The target is an XRE family transcriptional regulator from Chitinophagaceae.

Target sequence: MNKEKRQKLIKQMIDKGDITLFKEIFDFYDITPVILHLKTNHATLTSHINNPSRLRMGKIISIADYFGVDDFKMITIVYNQIQAERKSKRRK

Starting nanobody, numbered sequentially: EVKLVESGGGLVQPGGSLRLSCAASGSIASLFAVGWYRQTPGKQRDLVADIYKKGRTLYGDSVKGRFTISRDNTKNTVYLQMNSLKPEDTAVYYCYGLDEDLDPYWGQGTQVTVSS

Here is the predicted structure of the unmutated complex.
């Protein structure tokens, strides 16, 4: 498995608008290399993928660096997911 | 090495439907992605639809809502259901796959012609 090719694919999908929510990255990319990059654990990152409002800005930027994605683009897809979750909860 | 063989192309009237099949020689469950591109003469291949190992699907903008990709891992086959066909859908349709290293494999193509 070529990690660099997989990272580039994720960047391209984000830039093109195929990925618009933070969690969607993990429909295409394995969580383990990201866990290692962030020096965190599976439970913590999985929790943030499902509820990214608790992601610290430094972690968001580190994930952007990992995929070679513009910082503001990564912040936007995190924010998009936070807003989508807020709207879903409001409907209950 | 994965070998891909398309079938189901043909001539159809506008508004009609076709179902394309792509049979794989190996396990499609082991591929990172499988899907369909199409090409008209003198143009590059355009994404029609693909389905990823984890089940996520993506569609080209011009076919959203009309085409549906699906797969049957037990038959090693991927399908493209094409509804509400338009003359603009006329093209050679290629099955393609990506292995886990993202190396591409292409079928030979099947002609779809939408004409009154």
């Amino acid at each position: 498995m070529n990690k660099e090719k997989r990272q580039k694919l994720i960047k391209q999908m984000i830039d093109k608008g195929d990925i618009t929510l933070f969690k969607e990255i993990f429909d295409f990319y394995d969580i383990t290399p990201v866990i290692l990059h962030l020096k965190t654990n599976h439970a913590t990152l999985t929790s943030h993928i499902n509820n990214p409002s608790r992601l610290r800005m430094g972690k968001i930027i580190s994930i952007a660096d990992y995929f070679g994605v513009d910082d503001f683009k990564m912040i936007t897809i995190v924010y998009n997911q936070i807003q989508a979750e807020r709207k879903s909860k409001r409907r209950k | 090495e994965v070998k891909l063989v398309e079938s189901g192309g043909g001539l159809v009237q506008p508004g009609g439907s076709l179902r394309l099949s792509c049979a794989a020689s190996g396990s499609i469950a082991s591929l990172f992605a499988v899907g369909w591109y199409r090409q008209t003469p003198g143009k590059q291949r355009d994404l029609v639809a693909d389905i990823y190992k984890k089940g996520r699907t993506l569609y080209g903008d011009s076919v959203k809502g009309r085409f549906t990709i699906s797969r049957d891992n037990t038959k090693n086959t991927v399908y493209l259901q094409m509804n509400s066909l338009k003359p603009e859908d006329t093209a050679v349709y290629y099955c393609y796959g990506l292995d886990e290293d993202l190396d591409p494999y292409w079928g030979q193509g099947t002609q779809v012609t939408v004409s009154s």

None of these binders was made or tested, so all structures and binding effects are predictions.

## Design 1: D101S

D101, in the binder's CDR3, hydrogen-bonded to the backbone of target M1 and N2, and through its own backbone to target K5. D101S reduced predicted engagement relative to the running best, still the starting nanobody. No reliable pose emerged, but serine may have been too short to reach the target's N-terminus.

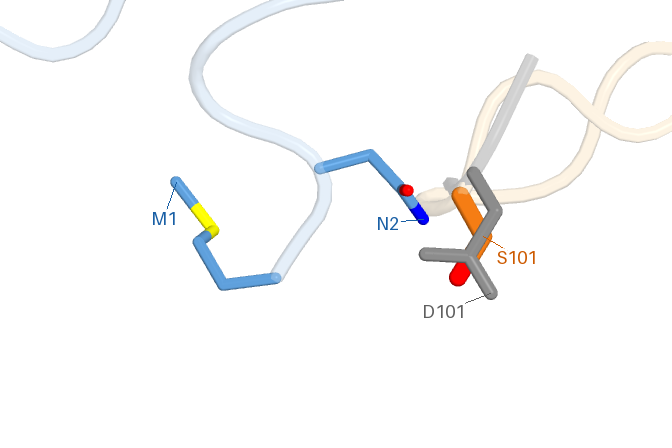
D101S near target M1 and N2, with the old side chain gray, the new one orange and target residues blue. In every panel, a dashed line is a polar contact in that particular model; some don't hold up in repeat predictions, and the text doesn't count them.

## Design 2: F32Q+L102A

F32 in CDR1 lay against target R6, L9 and F28, and L102 in CDR3 against target K5, R6 and L9. In a word, the prediction for F32Q+L102A was "worse". The pose was uncertain. Both replacements removed hydrophobic surface, and either could have been responsible.

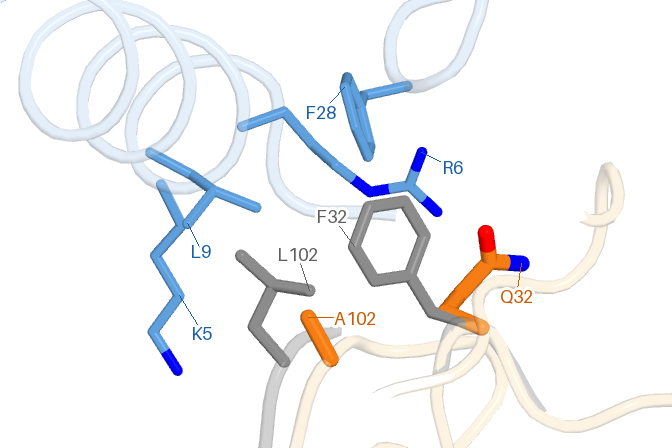
F32Q+L102A laid onto the earlier pose, with target K5, R6, L9 and F28.

## Design 3: Y52F+R56H

In CDR2, Y52 touched target F28. So did R56, which also formed salt bridges with target E24 and D27 and hydrogen-bonded to the D18 backbone. Y52F+R56H gave a much looser predicted binder than the running best. Without a dependable pose, I couldn't separate losing the hydroxyl from replacing the arginine.

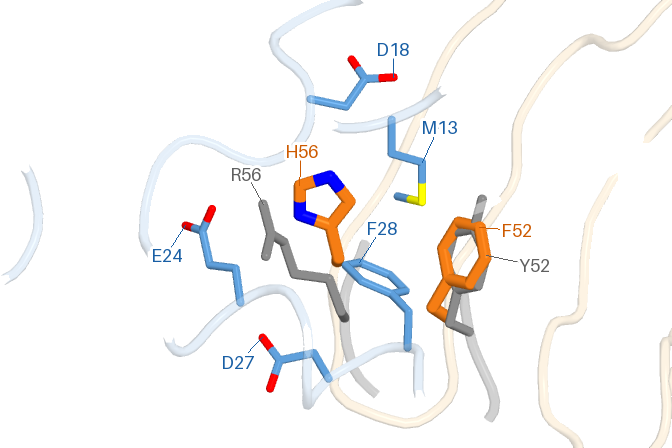
Y52F+R56H with target M13, D18, E24, D27 and F28.

## Design 4: T57I

T57 in CDR2 had no consistent contact with the target. Here T57I kept predicted binding about steady. Isoleucine made no lasting contact either, and the starting nanobody remained the running best.

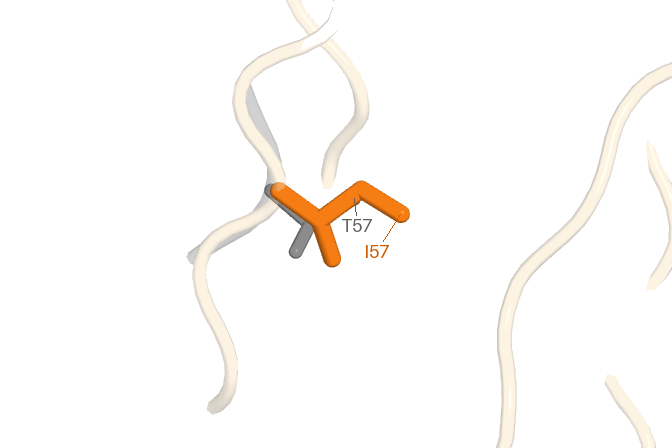
T57I, with no target residue close enough to draw.

## Design 5: F32Y+R56G

F32 rested on target R6, L9 and F28, while R56 paired with the acidic E24 and D27. For F32Y+R56G, predicted affinity rose, making this the running best.

Y32 kept the R6 and L9 contacts and hydrogen-bonded to the target's F28 backbone. G56 gave up the salt bridges but formed a backbone-to-backbone hydrogen bond with target D27. Binder K54 gained contact with target F28 and lost its bond to F26, and binder D101 lost its bond to M1. A closer fit against the target's backbone may have outweighed those losses, though neither replacement could be credited alone.

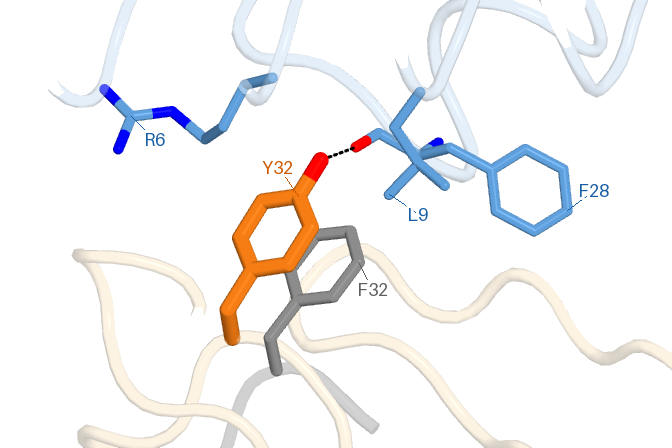
F32Y with target R6, L9 and F28.

## Design 6: Y52W

Y52 now sat against target M13 and F28. The predicted effect of Y52W was weaker engagement than the running best. Tryptophan kept both contacts and reached target L9 too, so the contacts didn't explain the drop. Perhaps the larger ring fitted awkwardly.

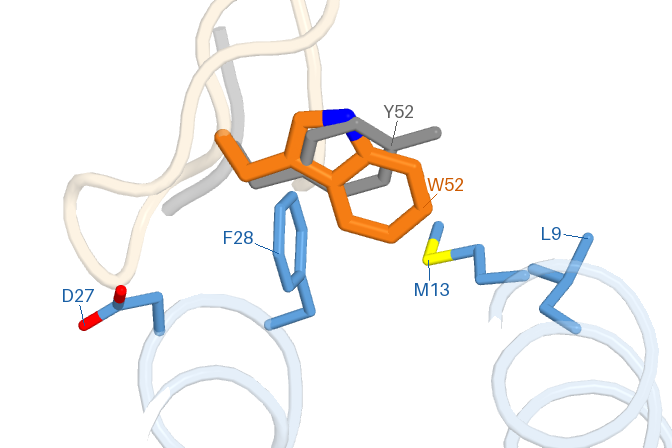
Y52W with target L9, M13, D27 and F28.

## Design 7: T57I

In the running best, T57 only grazed target F28. My one-word summary of the prediction for T57I this time would be "better", and it was carried forward. I57 also just grazed F28, leaving no explanation in the contacts. Since the same replacement had been neutral earlier, it may have supported the shape of the altered CDR2.

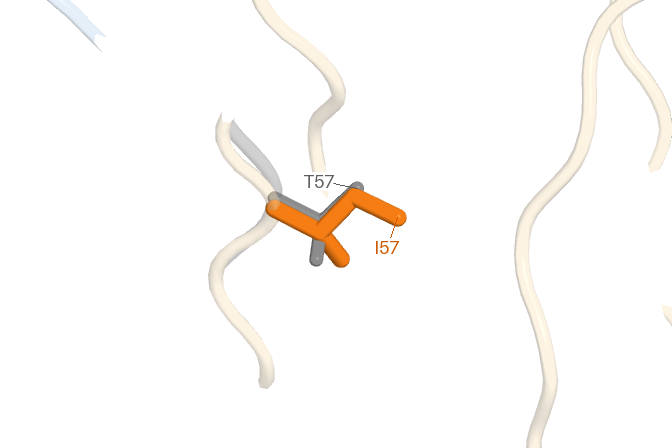
T57I, with no target residue near enough to show.

## Design 8: K54F

K54 in CDR2 leaned on target D27 and F28 and formed a salt bridge with D30. K54F gave a tighter predicted binder and became the running best.

F54 spread across target D27, F28, Y29 and D30. In CDR3, the D101 backbone bond and D103 salt bridge to target K5 returned, as did the contact between L102 and target L9. A broad ring apparently suited this stretch better than a flexible, charged chain, and may have steadied the whole interface.

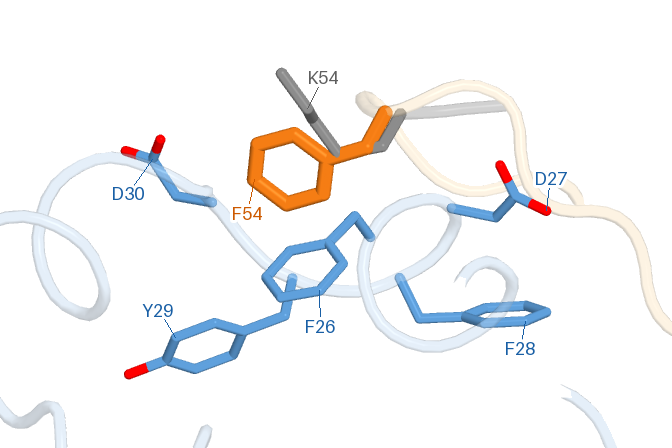
K54F with target F26 through D30.

## Design 9: F54P

F54 covered target D27 through D30. Here F54P sharply lowered predicted binding. Proline still touched D27, F28 and Y29 but missed D30, while binder D101 lost its bond to target K5 and L102 left target L9. The smaller ring probably gave less support, and may also have strained the loop.

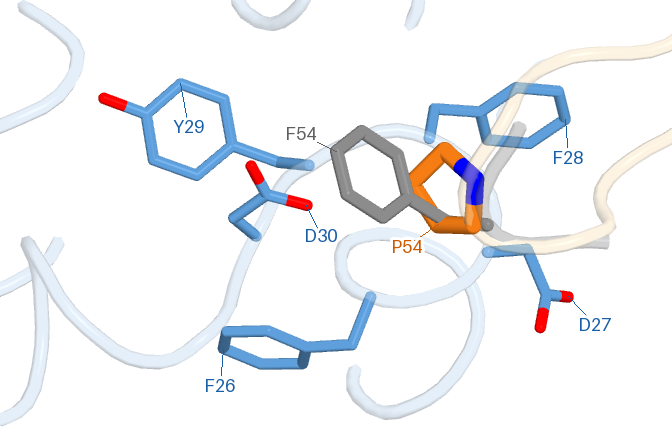
F54P with target F26 through D30.

## Design 10: Y52W+G55T

Y52 contacted target M13 and F28, while G55 in CDR2 just brushed D27. For Y52W+G55T, predicted affinity fell far below the running best. No trustworthy pose was found. Y52W had already hurt in an earlier background, and threonine may have added crowding.

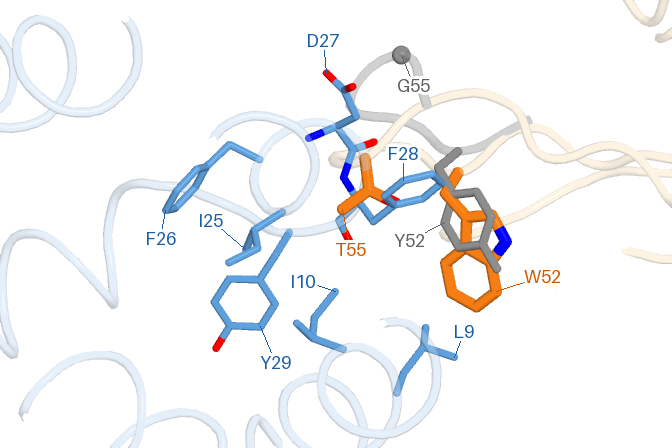
Y52W+G55T laid onto the earlier pose, with target L9, I10 and I25 through Y29.

## Design 11: F54G

The F54 ring lay along target D27 through D30. With F54G, modelled engagement was greatly reduced relative to the running best. Glycine only skimmed D27, and binder D103 lost its salt bridge to target K5. As with proline, losing the ring coincided with changes in CDR3, suggesting that F54 helped seat both loops.

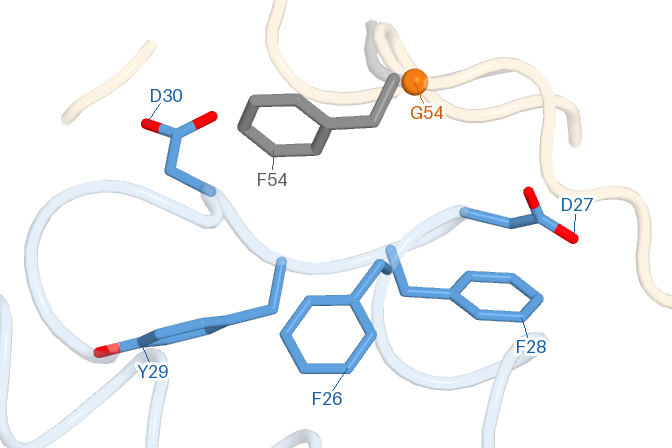
F54G with target F26 through D30.

## Design 12: G56R

G56 shared a backbone hydrogen bond with target D27. Summed up briefly, the prediction for G56R was "much worse". The pose was unreliable, even though arginine had formed salt bridges here in the starting nanobody. The remodelled interface may no longer have had room for it.

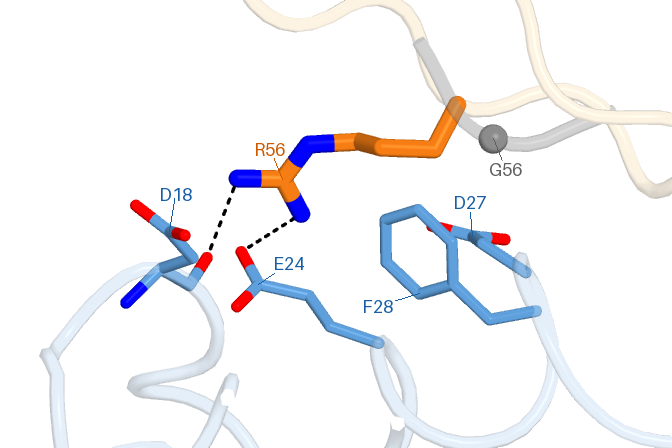
G56R with target D18, E24, D27 and F28.

## Design 13: G56Y

G56 met target D27 through backbone alone. G56Y produced a far looser predicted binder than the running best, with no convincing pose. Both a charged and an aromatic side chain had now fared badly, which pointed to tight space or a backbone shape favoring glycine.

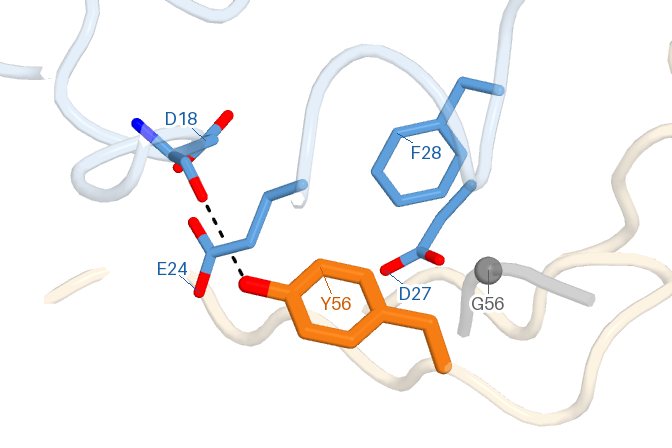
G56Y with target D18, E24, D27 and F28.

## Design 14: Y32L

Y32 pressed against target R6 and hydrogen-bonded to the F28 backbone. Here Y32L lowered computed binding by a wide margin. Leucine hardly reached either residue. Binder D101 and D103 also lost their bonds to target K5, and L102 its contact with L9. Tyrosine's length and hydroxyl probably let it bridge the R6 helix and F28.

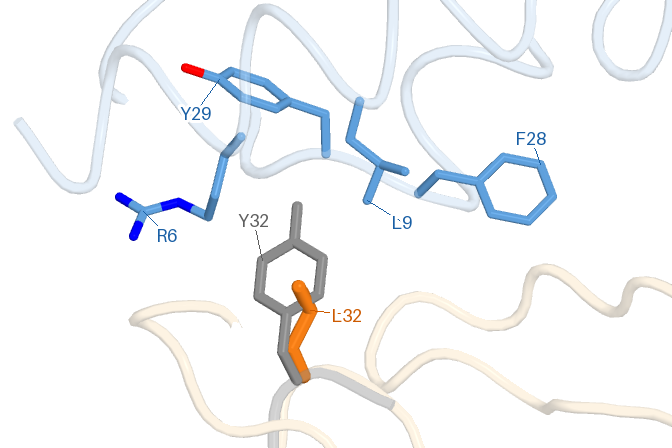
Y32L with target R6, L9, F28 and Y29.

## Design 15: I57T+L58H

In CDR2, I57 grazed target F28, while L58 nestled against D18 and F28. For I57T+L58H, expected affinity fell steeply. T57 still grazed F28. H58 hydrogen-bonded to D18 but left F28, and binder Y52 lost target M13. The polar bond may have been a poor trade for hydrophobic packing, but I57T also undid an earlier gain, so both could have contributed.

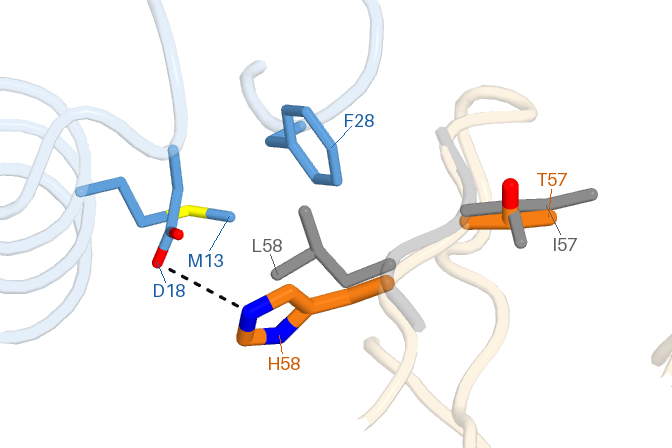
I57T+L58H with target M13, D18 and F28.

## Design 16: Y32P

Y32 linked target R6 with the F28 backbone. The predicted effect of Y32P was far weaker engagement than the running best, and the pose was unresolved. Proline offered neither an aromatic face nor a hydroxyl, and may have distorted CDR1.

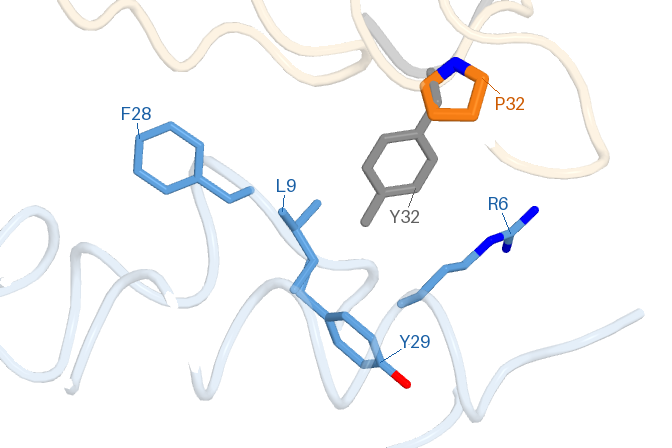
Y32P laid onto the earlier pose, with target R6, L9, F28 and Y29.

## Design 17: Y32L+F54R

Y32 engaged target R6 and F28, and F54 spanned D27 through D30. I'd sum up the prediction for Y32L+F54R as "far worse". No credible pose emerged. Y32L alone had already been very costly, so this said little about arginine beside the target's aspartates.

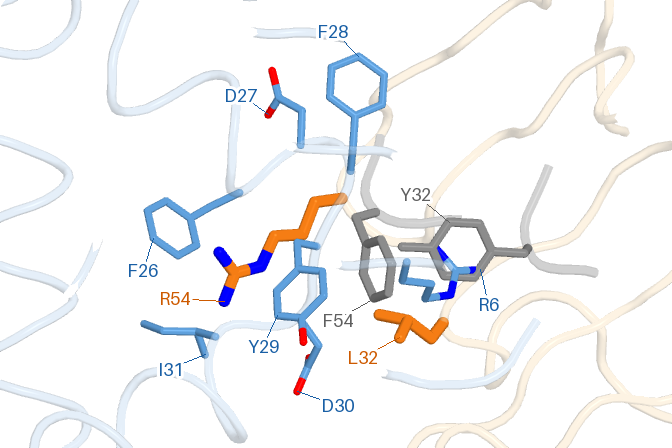
Y32L+F54R with target R6 and F26 through I31.

## Design 18: G55K

G55 made only light contact with target D27. G55K gave a much looser predicted binder than the running best, with no dependable pose. Despite the acidic target residues nearby, this turn may have needed glycine's small size or flexibility more than a positive charge.

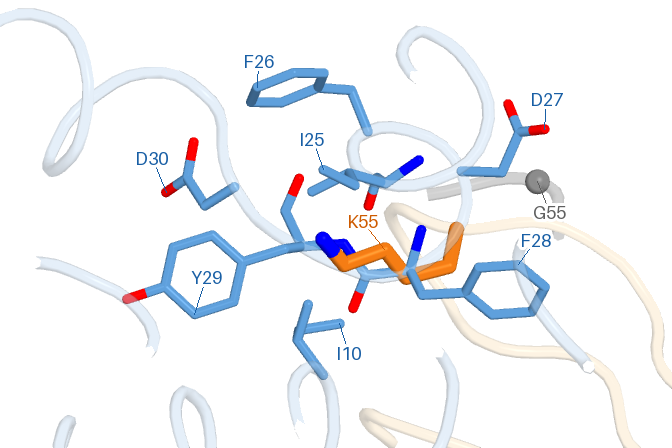
G55K laid onto the earlier pose, with target I10 and I25 through D30.

## What the target wants

The overall best was design 8, carrying F32Y+K54F+R56G+T57I. It had a confidently modelled interface and was predicted to bind far better than the starting nanobody.

Its sequence: EVKLVESGGGLVQPGGSLRLSCAASGSIASLYAVGWYRQTPGKQRDLVADIYKFGGILYGDSVKGRFTISRDNTKNTVYLQMNSLKPEDTAVYYCYGLDEDLDPYWGQGTQVTVSS

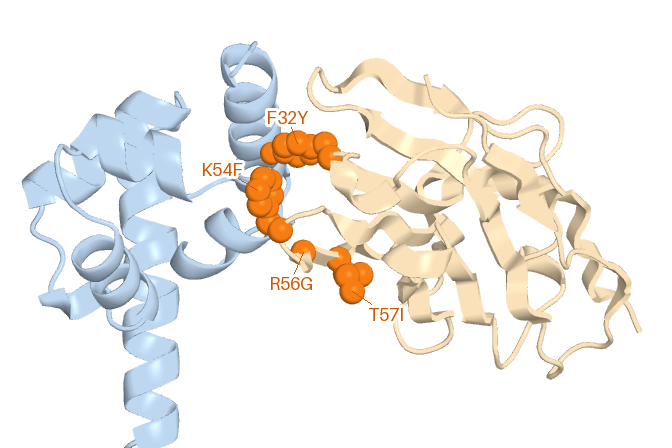
The whole final complex, with the target pale blue, the binder pale orange and side chains that differ from the start as orange spheres.

The predictions favored surrounding target F28 with aromatic and hydrophobic binder residues: tyrosine at 32 to bond to its backbone and touch target R6, phenylalanine at 54 to cover D27 through D30, and Y52 and L58 alongside. They favored glycine at 55 and 56, with the latter bonding to the target's D27 backbone. Isoleucine at 57 helped only in the altered background, for unclear reasons.

In CDR3, the best model kept backbone bonds from E100 and D101 to target R6 and K5, hydrophobic L102 against K5, R6 and L9, and acidic D103 paired with K5. Only D101 was replaced on its own, so the side-chain preferences there are less certain.

The predictions argued against serine at 101, tryptophan at 52, losing the rings at 32 or 54, and adding bulk at 55 or 56. Even beside the target's acidic residues, they favored close packing and backbone hydrogen bonds over added positive charge.